Researcher: The target is the DUF4376 domain-containing protein from Phascolarctobacterium succinatutens.

Target sequence: MNIANIKLPEEWQLDLYKKGKISKLKNDRDNKEVEPIEYNGFLYDYDSKARERINAAIIALDDMGAGSRINWTSYNNYDVLVTAKDLRKIIANVAIRSNKLHTAYRLAKEKIEQATTKEEVDKITLEL

Starting minibinder: SNNPELEMKYKTNLAKYKVLLQILKKELRKSKSGKGKRELIREIREAEKTIAALEKEIEKFEQ

Structure prediction before any mutation:
């Protein structure tokens, strides 16, 4: 039986559509969690490697003493002098963004589960 | 004895999971996050496990 040619009952087609939509929004959330983050007019990388570099830099700056600075290349290749406090604020801003993303996903998933048509499901997005 | 309604239900669910598998594989190609990729790989493996289980049950009806 060719799966592309099967017409499922409307209820079962909706279940499939919901499951796929939930996976898409979960993936969108996860992609947005690693996007660059704005801080003080600059965009900073925050993919997994950038996170490791930020954490290592904080440790190094703490050991160098209060007010120590390191040259940090922004997402747009601007060099910015940053302190450990600046890097901690970048992490804090990412944490706030991630919390908003996880909340938006949980609420969107609930709306999808309550939806009764494909059209209703289509309109549901991550609301930030 | 023989249960054609149950066999049809299994075949319908098999088709549903095969479509879901295609969607998940498309999302994996779009994934930019290591966490997201690991979650999609897990979802794909669970769908594959469900597909295999349904195929095994359908085989019992068809000899």
């Amino acid at each position: 039986m060719n799966i592309a040619n099967i017409k499922l009952p409307e209820e079962w087609q909706l279940d499939l559509y919901k499951k796929g939509k939930i996976s898409k929004l979960k993936n969108d959330r996860d992609n947005k969690e690693v996007e660059p983050i704005e801080y003080n007019g600059f965009l900073y990388d925050y993919d997994s490697k950038a996170r490791e570099r930020i954490n290592a830099a904080i440790i190094a700056l703490d050991d160098m003493g209060a007010g120590s600075r390191i040259n940090w290349t922004s997402y747009n290749n601007y060099d910015v002098l940053v302190t450990a406090k600046d890097l901690r604020k970048i992490i804090a801003n990412v944490a706030i963004r991630s919390n908003k993303l996880h909340t938006a996903y949980r609420l969107a998933k609930e709306k999808i589960e309550q939806a009764t048509t494909k059209e209703e499901v289509d309109k549901i997005t991550l609301e930030l | 004895s023989n249960n054609p309604e149950l066999e049809m239900k299994y075949k319908t669910n098999l088709a549903k999971y095969k479509v879901l598998l295609q969607i998940l594989k498309k999302e994996l190609r779009k994934s930019k996050s290591g966490k997201g990729k690991r979650e999609l790989i897990r979802e794909i493996r669970e769908a594959e496990k469900t597909i295999a289980a349904l195929e095994k049950e359908i085989e019992k009806f068809e000899q």

Modeller: Every structure and binding effect here is computed, not measured.

Researcher: Is this binder improved by p.Glu27Gln?

Modeller: It appears not; predicted binding worsens. Glu27, in the binder's first helix, lies against target Lys24 and hydrogen-bonds to target Asn27. The variant cannot be placed reliably. Glutamine keeps the size but drops the charge, which may matter beside a lysine.

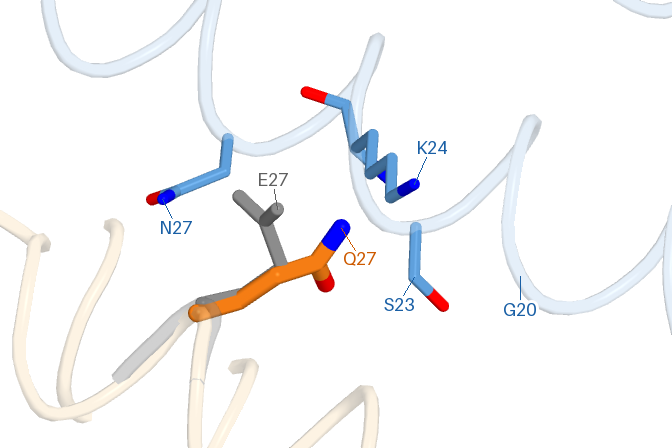
Close-up of p.Glu27Gln on the parent's pose near target Lys24 and Asn27, with the old side chain gray, the new one orange and target residues blue. Each close-up shows one of several predicted models, with close polar atoms joined by dashes; some don't hold up in repeat predictions, and the text doesn't count them.

Researcher: Is binding gained or reduced with p.Thr12Leu?

Modeller: Reduced, the prediction says. Thr12, earlier in that helix, rests on target Trp12. Leucine would seem to suit an aromatic neighbour, but no dependable pose emerges to explain the loss.

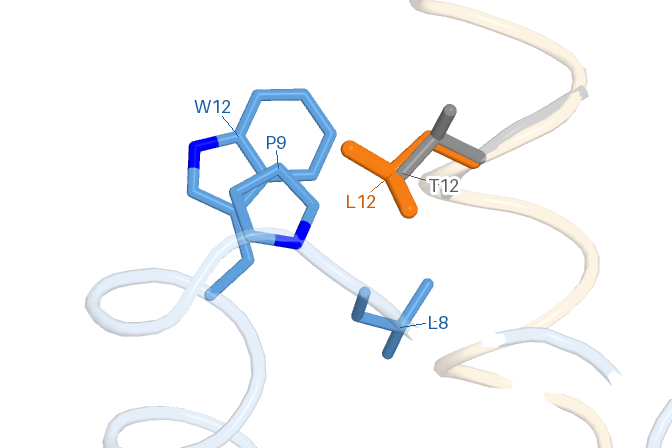
p.Thr12Leu on the parent's pose, near target Leu8, Pro9 and Trp12.

Researcher: Should p.Glu43Tyr keep, gain or lose binding?

Modeller: It is expected to lose binding. From the binder's second helix, Glu43 hydrogen-bonds to target Ser23 and forms a salt bridge with target Lys26. Tyrosine is bulkier and cannot make that bridge, though its placement is uncertain.

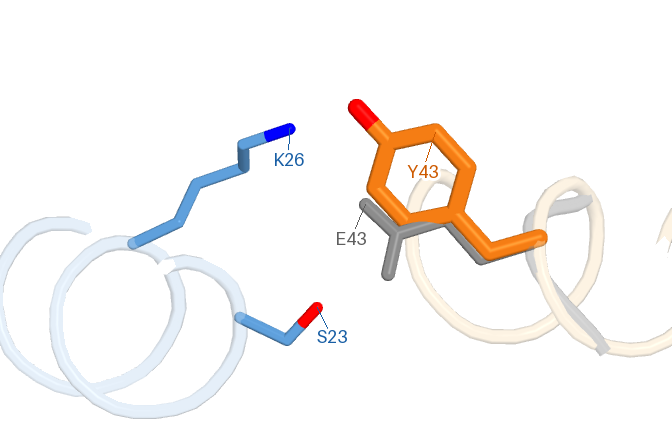
p.Glu43Tyr on the parent's pose, near target Ser23 and Lys26.

Researcher: Does p.Gly36Arg improve the binder?

Modeller: It appears not; modelled binding falls. Gly36, in the second helix, grazes target Asp30. Arginine could in principle pair with that acid, but the complex becomes uncertain, perhaps for lack of room.

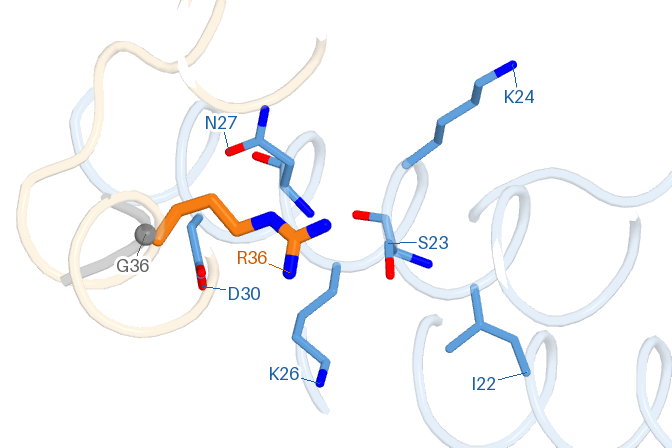
p.Gly36Arg on the parent's pose, near target Lys26, Asn27 and Asp30.

Researcher: Is binding gained or reduced with p.Ile23Gln/p.Glu39Asp?

Modeller: Gained, by prediction, so this becomes the parent. In the first helix, Ile23 brushes target Gly20, whereas Gln23 brushes target Lys24. In the second, shortening Glu39 to aspartate moves its salt bridge from target Arg29 to Lys26, while it stays near the like-charged Asp30. Either mutation could be responsible.

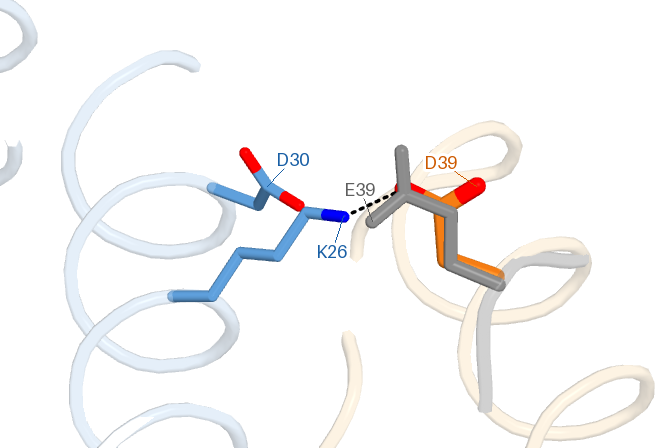
p.Glu39Asp near target Lys26 and Asp30, with the old binder laid onto the new pose.

Researcher: What is expected of p.Gly34Glu?

Modeller: It is likely to gain binding, and it is carried forward. Neither residue contacts the target consistently, so the interface offers no explanation. Glutamate may steady the start of the second helix better than flexible glycine.

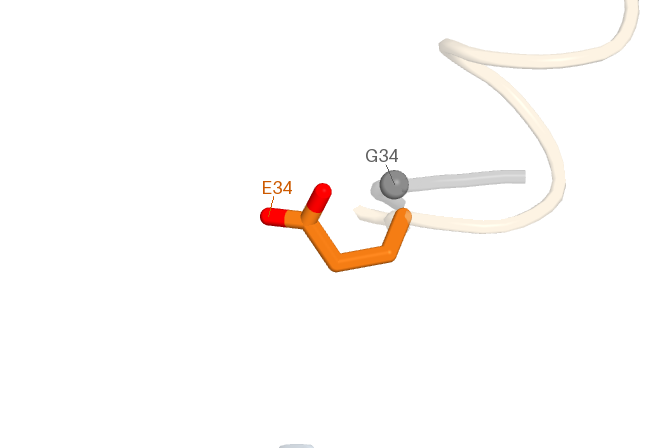
p.Gly34Glu, with no target residue close enough to draw.

Researcher: Is this parent improved by p.Gly36Arg?

Modeller: It appears not; predicted binding worsens sharply. Gly36 now skims target Asn27 as well as Asp30, and arginine again leaves no trustworthy pose. The helix may pass too close here for a long side chain.

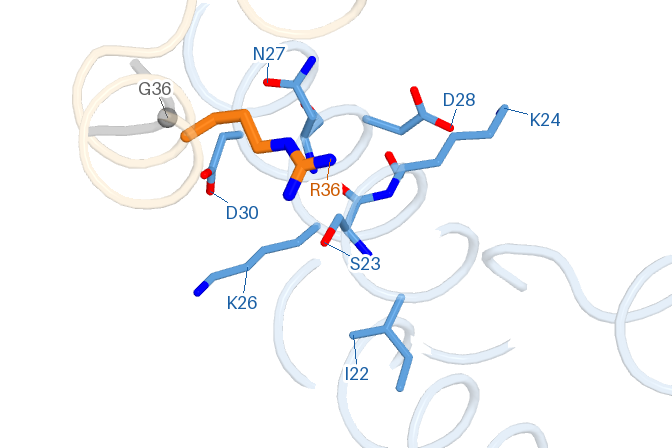
p.Gly36Arg on the parent's pose, near target Lys26, Asn27 and Asp30.

Researcher: Is binding gained or reduced with p.Leu24Ser/p.Lys32Arg?

Modeller: Greatly reduced in the prediction, with the pose in doubt. The parent's Leu24 only grazes target Ser23, while Lys32, in the loop between the helices, rests on target Asn31 and makes a backbone hydrogen bond with it. Losing leucine might weaken the binder's own packing, but the two effects are not separated.

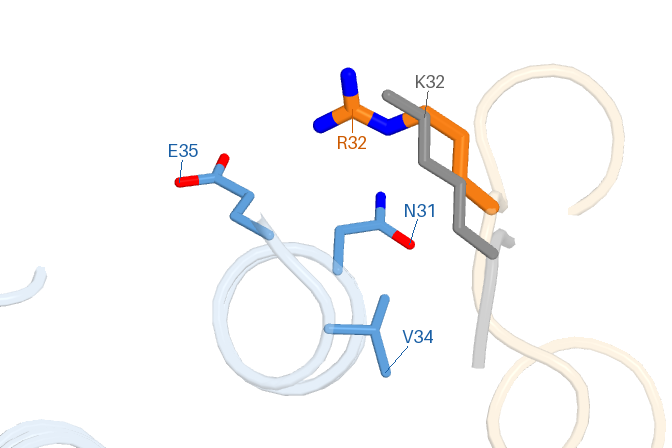
p.Lys32Arg near target Asn31, Val34 and Glu35.

Researcher: Would p.Lys30His keep, gain or lose binding?

Modeller: It is predicted to lose a great deal. Lys30, at the end of the first helix, has a backbone hydrogen bond with target Asn31. Histidine might disturb that turn, though the variant's pose is too uncertain to tell.

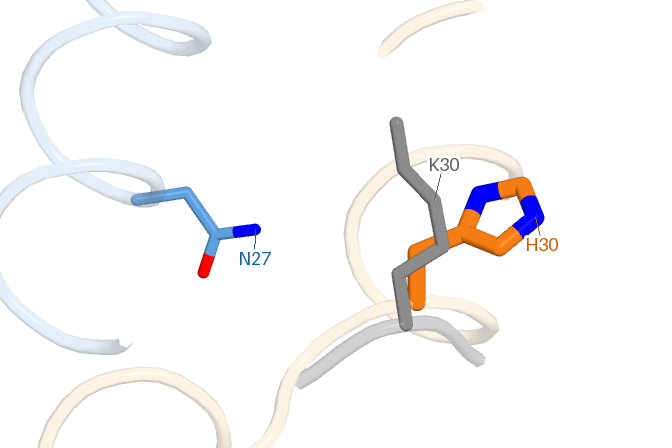
p.Lys30His near target Asn27.

Researcher: Does p.Glu43Asn make a better binder?

Modeller: It appears not; computed binding drops steeply. In this parent, Glu43 hydrogen-bonds to target Ser23. Shorter, neutral asparagine gives no reliable complex, suggesting that reach or charge matters.

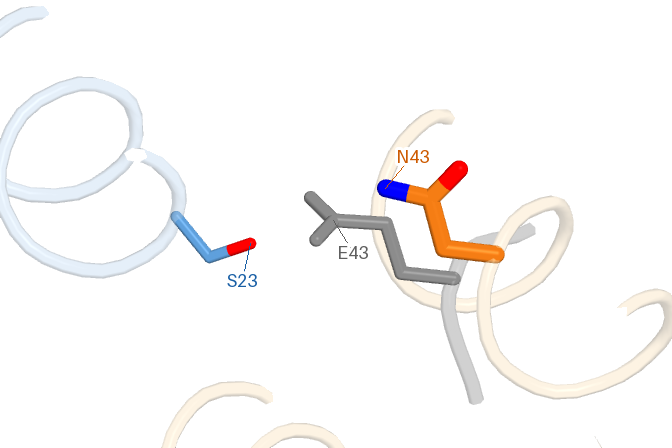
p.Glu43Asn near target Ser23.

Researcher: Is binding gained or reduced with p.Asn13Leu/p.Glu27Gln?

Modeller: Reduced, as modelled, and the binder sits differently. Asn13 has no lasting contact in the parent, whereas Leu13 packs against target Pro9, Trp12 and Gln13. Gln27, however, loses glutamate's hold on target Lys24 and Asn27. Since p.Glu27Gln also hurts alone, it is the likelier cause.

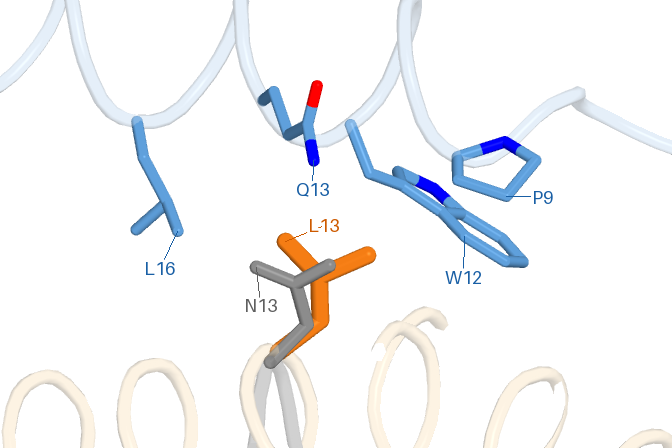
p.Asn13Leu near target Pro9, Trp12, Gln13 and Leu16, with the old binder laid onto the new pose.

Researcher: How is p.Lys18Met expected to fare?

Modeller: It is likely to keep about the same binding, and the parent stays. Neither side chain at this first-helix position settles on the target, which may be why removing the charge matters little.

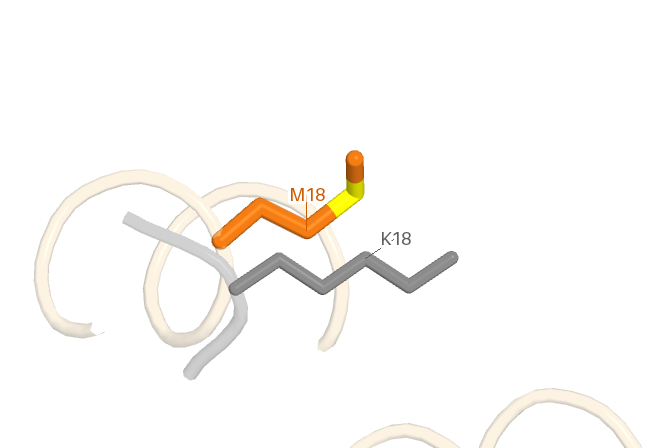
p.Lys18Met, with no target residue close enough to draw.

Researcher: Is the binder improved by p.Asn13Asp/p.Lys25Gln/p.Gly36Ser/p.Asp39Glu?

Modeller: It appears not; predicted binding is far worse, with no convincing pose. The parent's Asn13 and Lys25 make no regular contact, while Gly36 and Asp39 both lie near target Asp30. Enlarging those two could crowd that spot, but no single mutation can be blamed.

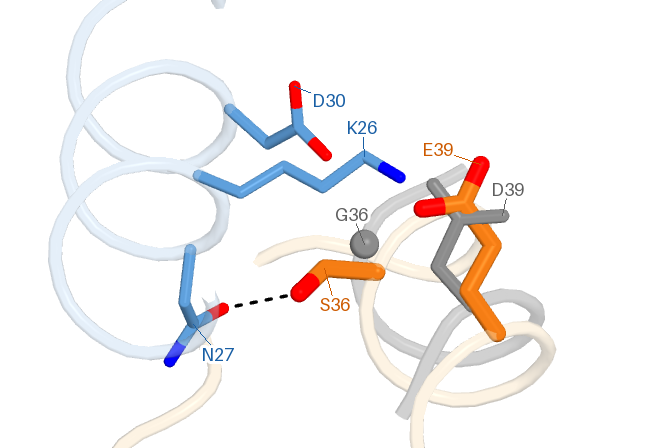
p.Asp39Glu and p.Gly36Ser near target Lys26, Asn27 and Asp30.

Researcher: Is binding gained or reduced with p.Thr12Leu/p.Asn13Leu/p.Lys18Met/p.Lys32Arg?

Modeller: Gained, according to the prediction, making this the new parent. Leu13 packs on target Trp12, a hydrophobic contact that Asn13 lacks in the outgoing parent. Arg32 keeps lysine's contacts with target Asn31 and adds a salt bridge to Glu35. Position 12 trades packing on target Leu8 for a light touch on Pro9 and Gln13, and Met18 stays clear of the target.

Elsewhere, binder Lys16 leaves target Leu16, and binder Lys30 approaches the like-charged target Lys24. The credit belongs to the set: each mutation has already appeared in a variant with no predicted gain, so context seems to matter.

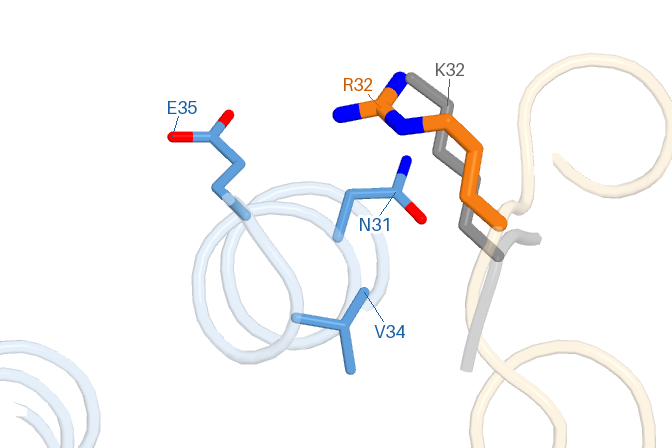
p.Lys32Arg near target Asn31, Val34 and Glu35.

Researcher: Should p.Leu14Ala keep, gain or lose binding?

Modeller: It is expected to gain, and it joins the parent. Leu14 has no stable target contact, and Ala14 just reaches target Ile3, but the pose shifts. Binder Lys11 and Leu12 now pack on target Ile6, and Leu12 also on target Trp12. Binder Lys16 and Tyr17 give up target Gln13 and Leu16, respectively. The smaller side chain may let the first helix settle against this hydrophobic patch.

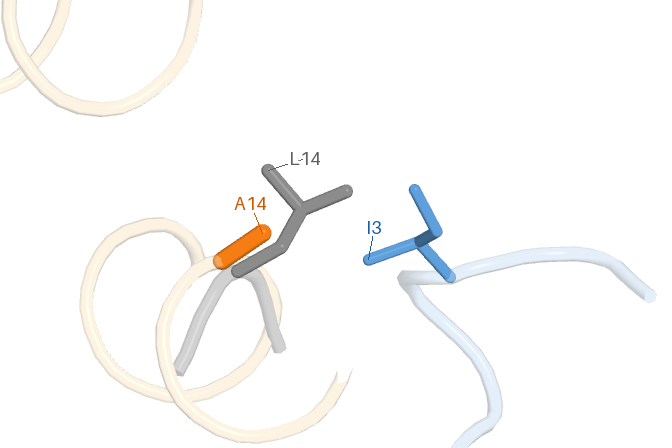
p.Leu14Ala near target Ile3, with the old binder laid onto the new pose.

Researcher: Is this binder improved by p.Ser31Leu/p.Glu43Asp?

Modeller: It appears not; modelled binding is much weaker. In the loop, Ser31 lightly touches target Asn27 and Asn31. Leu31 packs on Asn27, while binder Glu27 loses its own packing there, so leucine may displace it. Asp43 also loses glutamate's slight contact with target Lys26. Both could contribute.

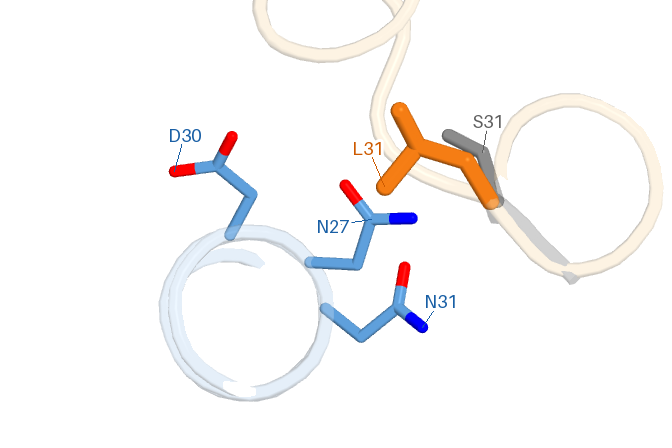
p.Ser31Leu near target Asn27, Asp30 and Asn31.

Researcher: Is binding gained or reduced with p.Leu12Gln/p.Glu43Lys?

Modeller: Heavily reduced in the prediction, and the pose is unreliable. Polar glutamine replaces a leucine packed on target Ile6 and Trp12, and lysine puts a positive charge where Glu43 grazes target Lys26. Either change could plausibly account for the loss.

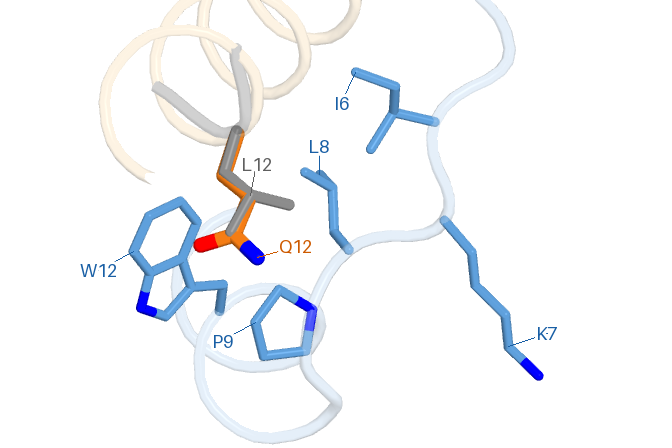
p.Leu12Gln on the parent's pose, near target Ile6, Leu8 and Trp12.

Researcher: What is the expectation for p.Asp39Ile?

Modeller: It is likely to lose binding. Isoleucine removes the like-charge pairing with target Asp30 and brushes Lys26, while binder Ile58 picks up target Met1. These contacts do not explain the decline, though an acid may suit the nearby target Lys26 and Arg29 better.

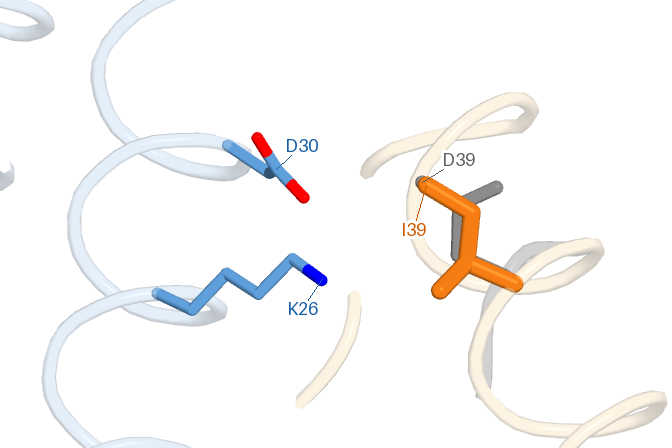
p.Asp39Ile near target Lys26 and Asp30.

Researcher: Does p.Glu34Lys improve the binder?

Modeller: It appears not; predicted binding hardly changes, so the parent stays. Glu34 now skims target Ser48, and Lys34 packs against it. The sign of the charge seems unimportant here.

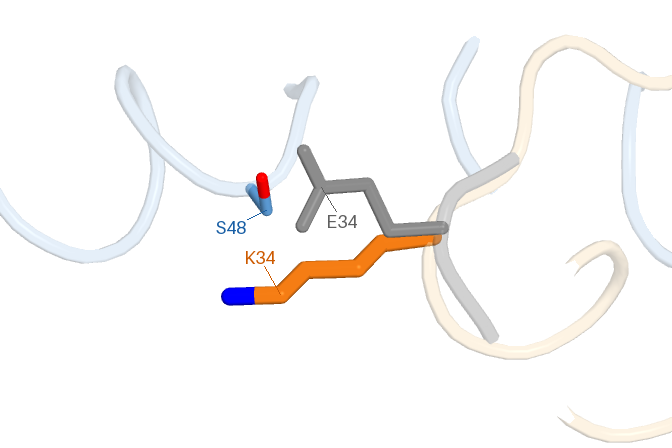
p.Glu34Lys near target Ser48.

Researcher: Which design is best overall?

Modeller: The one carrying p.Thr12Leu/p.Asn13Leu/p.Leu14Ala/p.Lys18Met/p.Ile23Gln/p.Lys32Arg/p.Gly34Glu/p.Glu39Asp. It is predicted to bind far better than the start, with a confidently modelled interface.

Final sequence: SNNPELEMKYKLLAAKYMVLLQQLKKELRKSRSEKGKRDLIREIREAEKTIAALEKEIEKFEQ

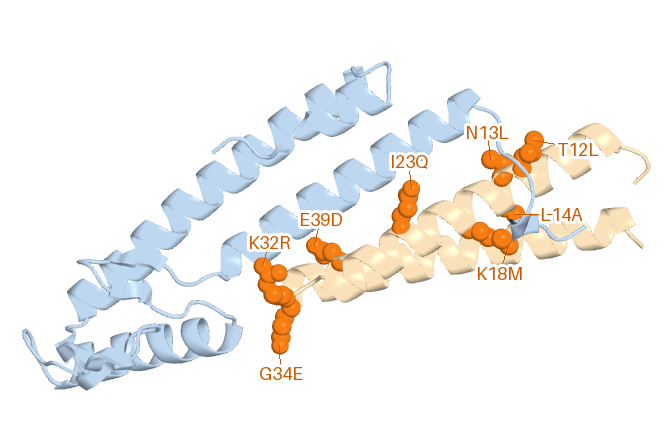
The final complex, with the target pale blue, the binder pale orange and side chains that differ from the start as orange spheres.

Researcher: What does this target want from a binder?

Modeller: The predictions favor a first helix that covers a hydrophobic patch and continues along a polar stretch. At the patch, binder Lys11, Leu12, Leu13, Met18 and Val19 together cover target Ile3, Ala4, Ile6, Trp12 and Leu16, with a small residue at binder position 14. Binder Lys16 packs on target Trp12 and Leu16 and pairs with Asp15.

Along the polar stretch, binder Gln23 hydrogen-bonds to the backbone of target Leu16, and binder Glu27 lies against Ser23 and Lys24 while bonding to Asn27. Binder Lys30 and Arg32 hold target Asn31 through backbone hydrogen bonds, with Arg32 also bridging to Glu35.

In the second helix, the predictions favor keeping Gly36, Asp39 and Glu43, while position 34 accepts either charge. They argue against glutamine at 27, histidine at 30, arginine at 36, isoleucine at 39 and every replacement tried at 43, although aspartate and lysine there appear only alongside other mutations.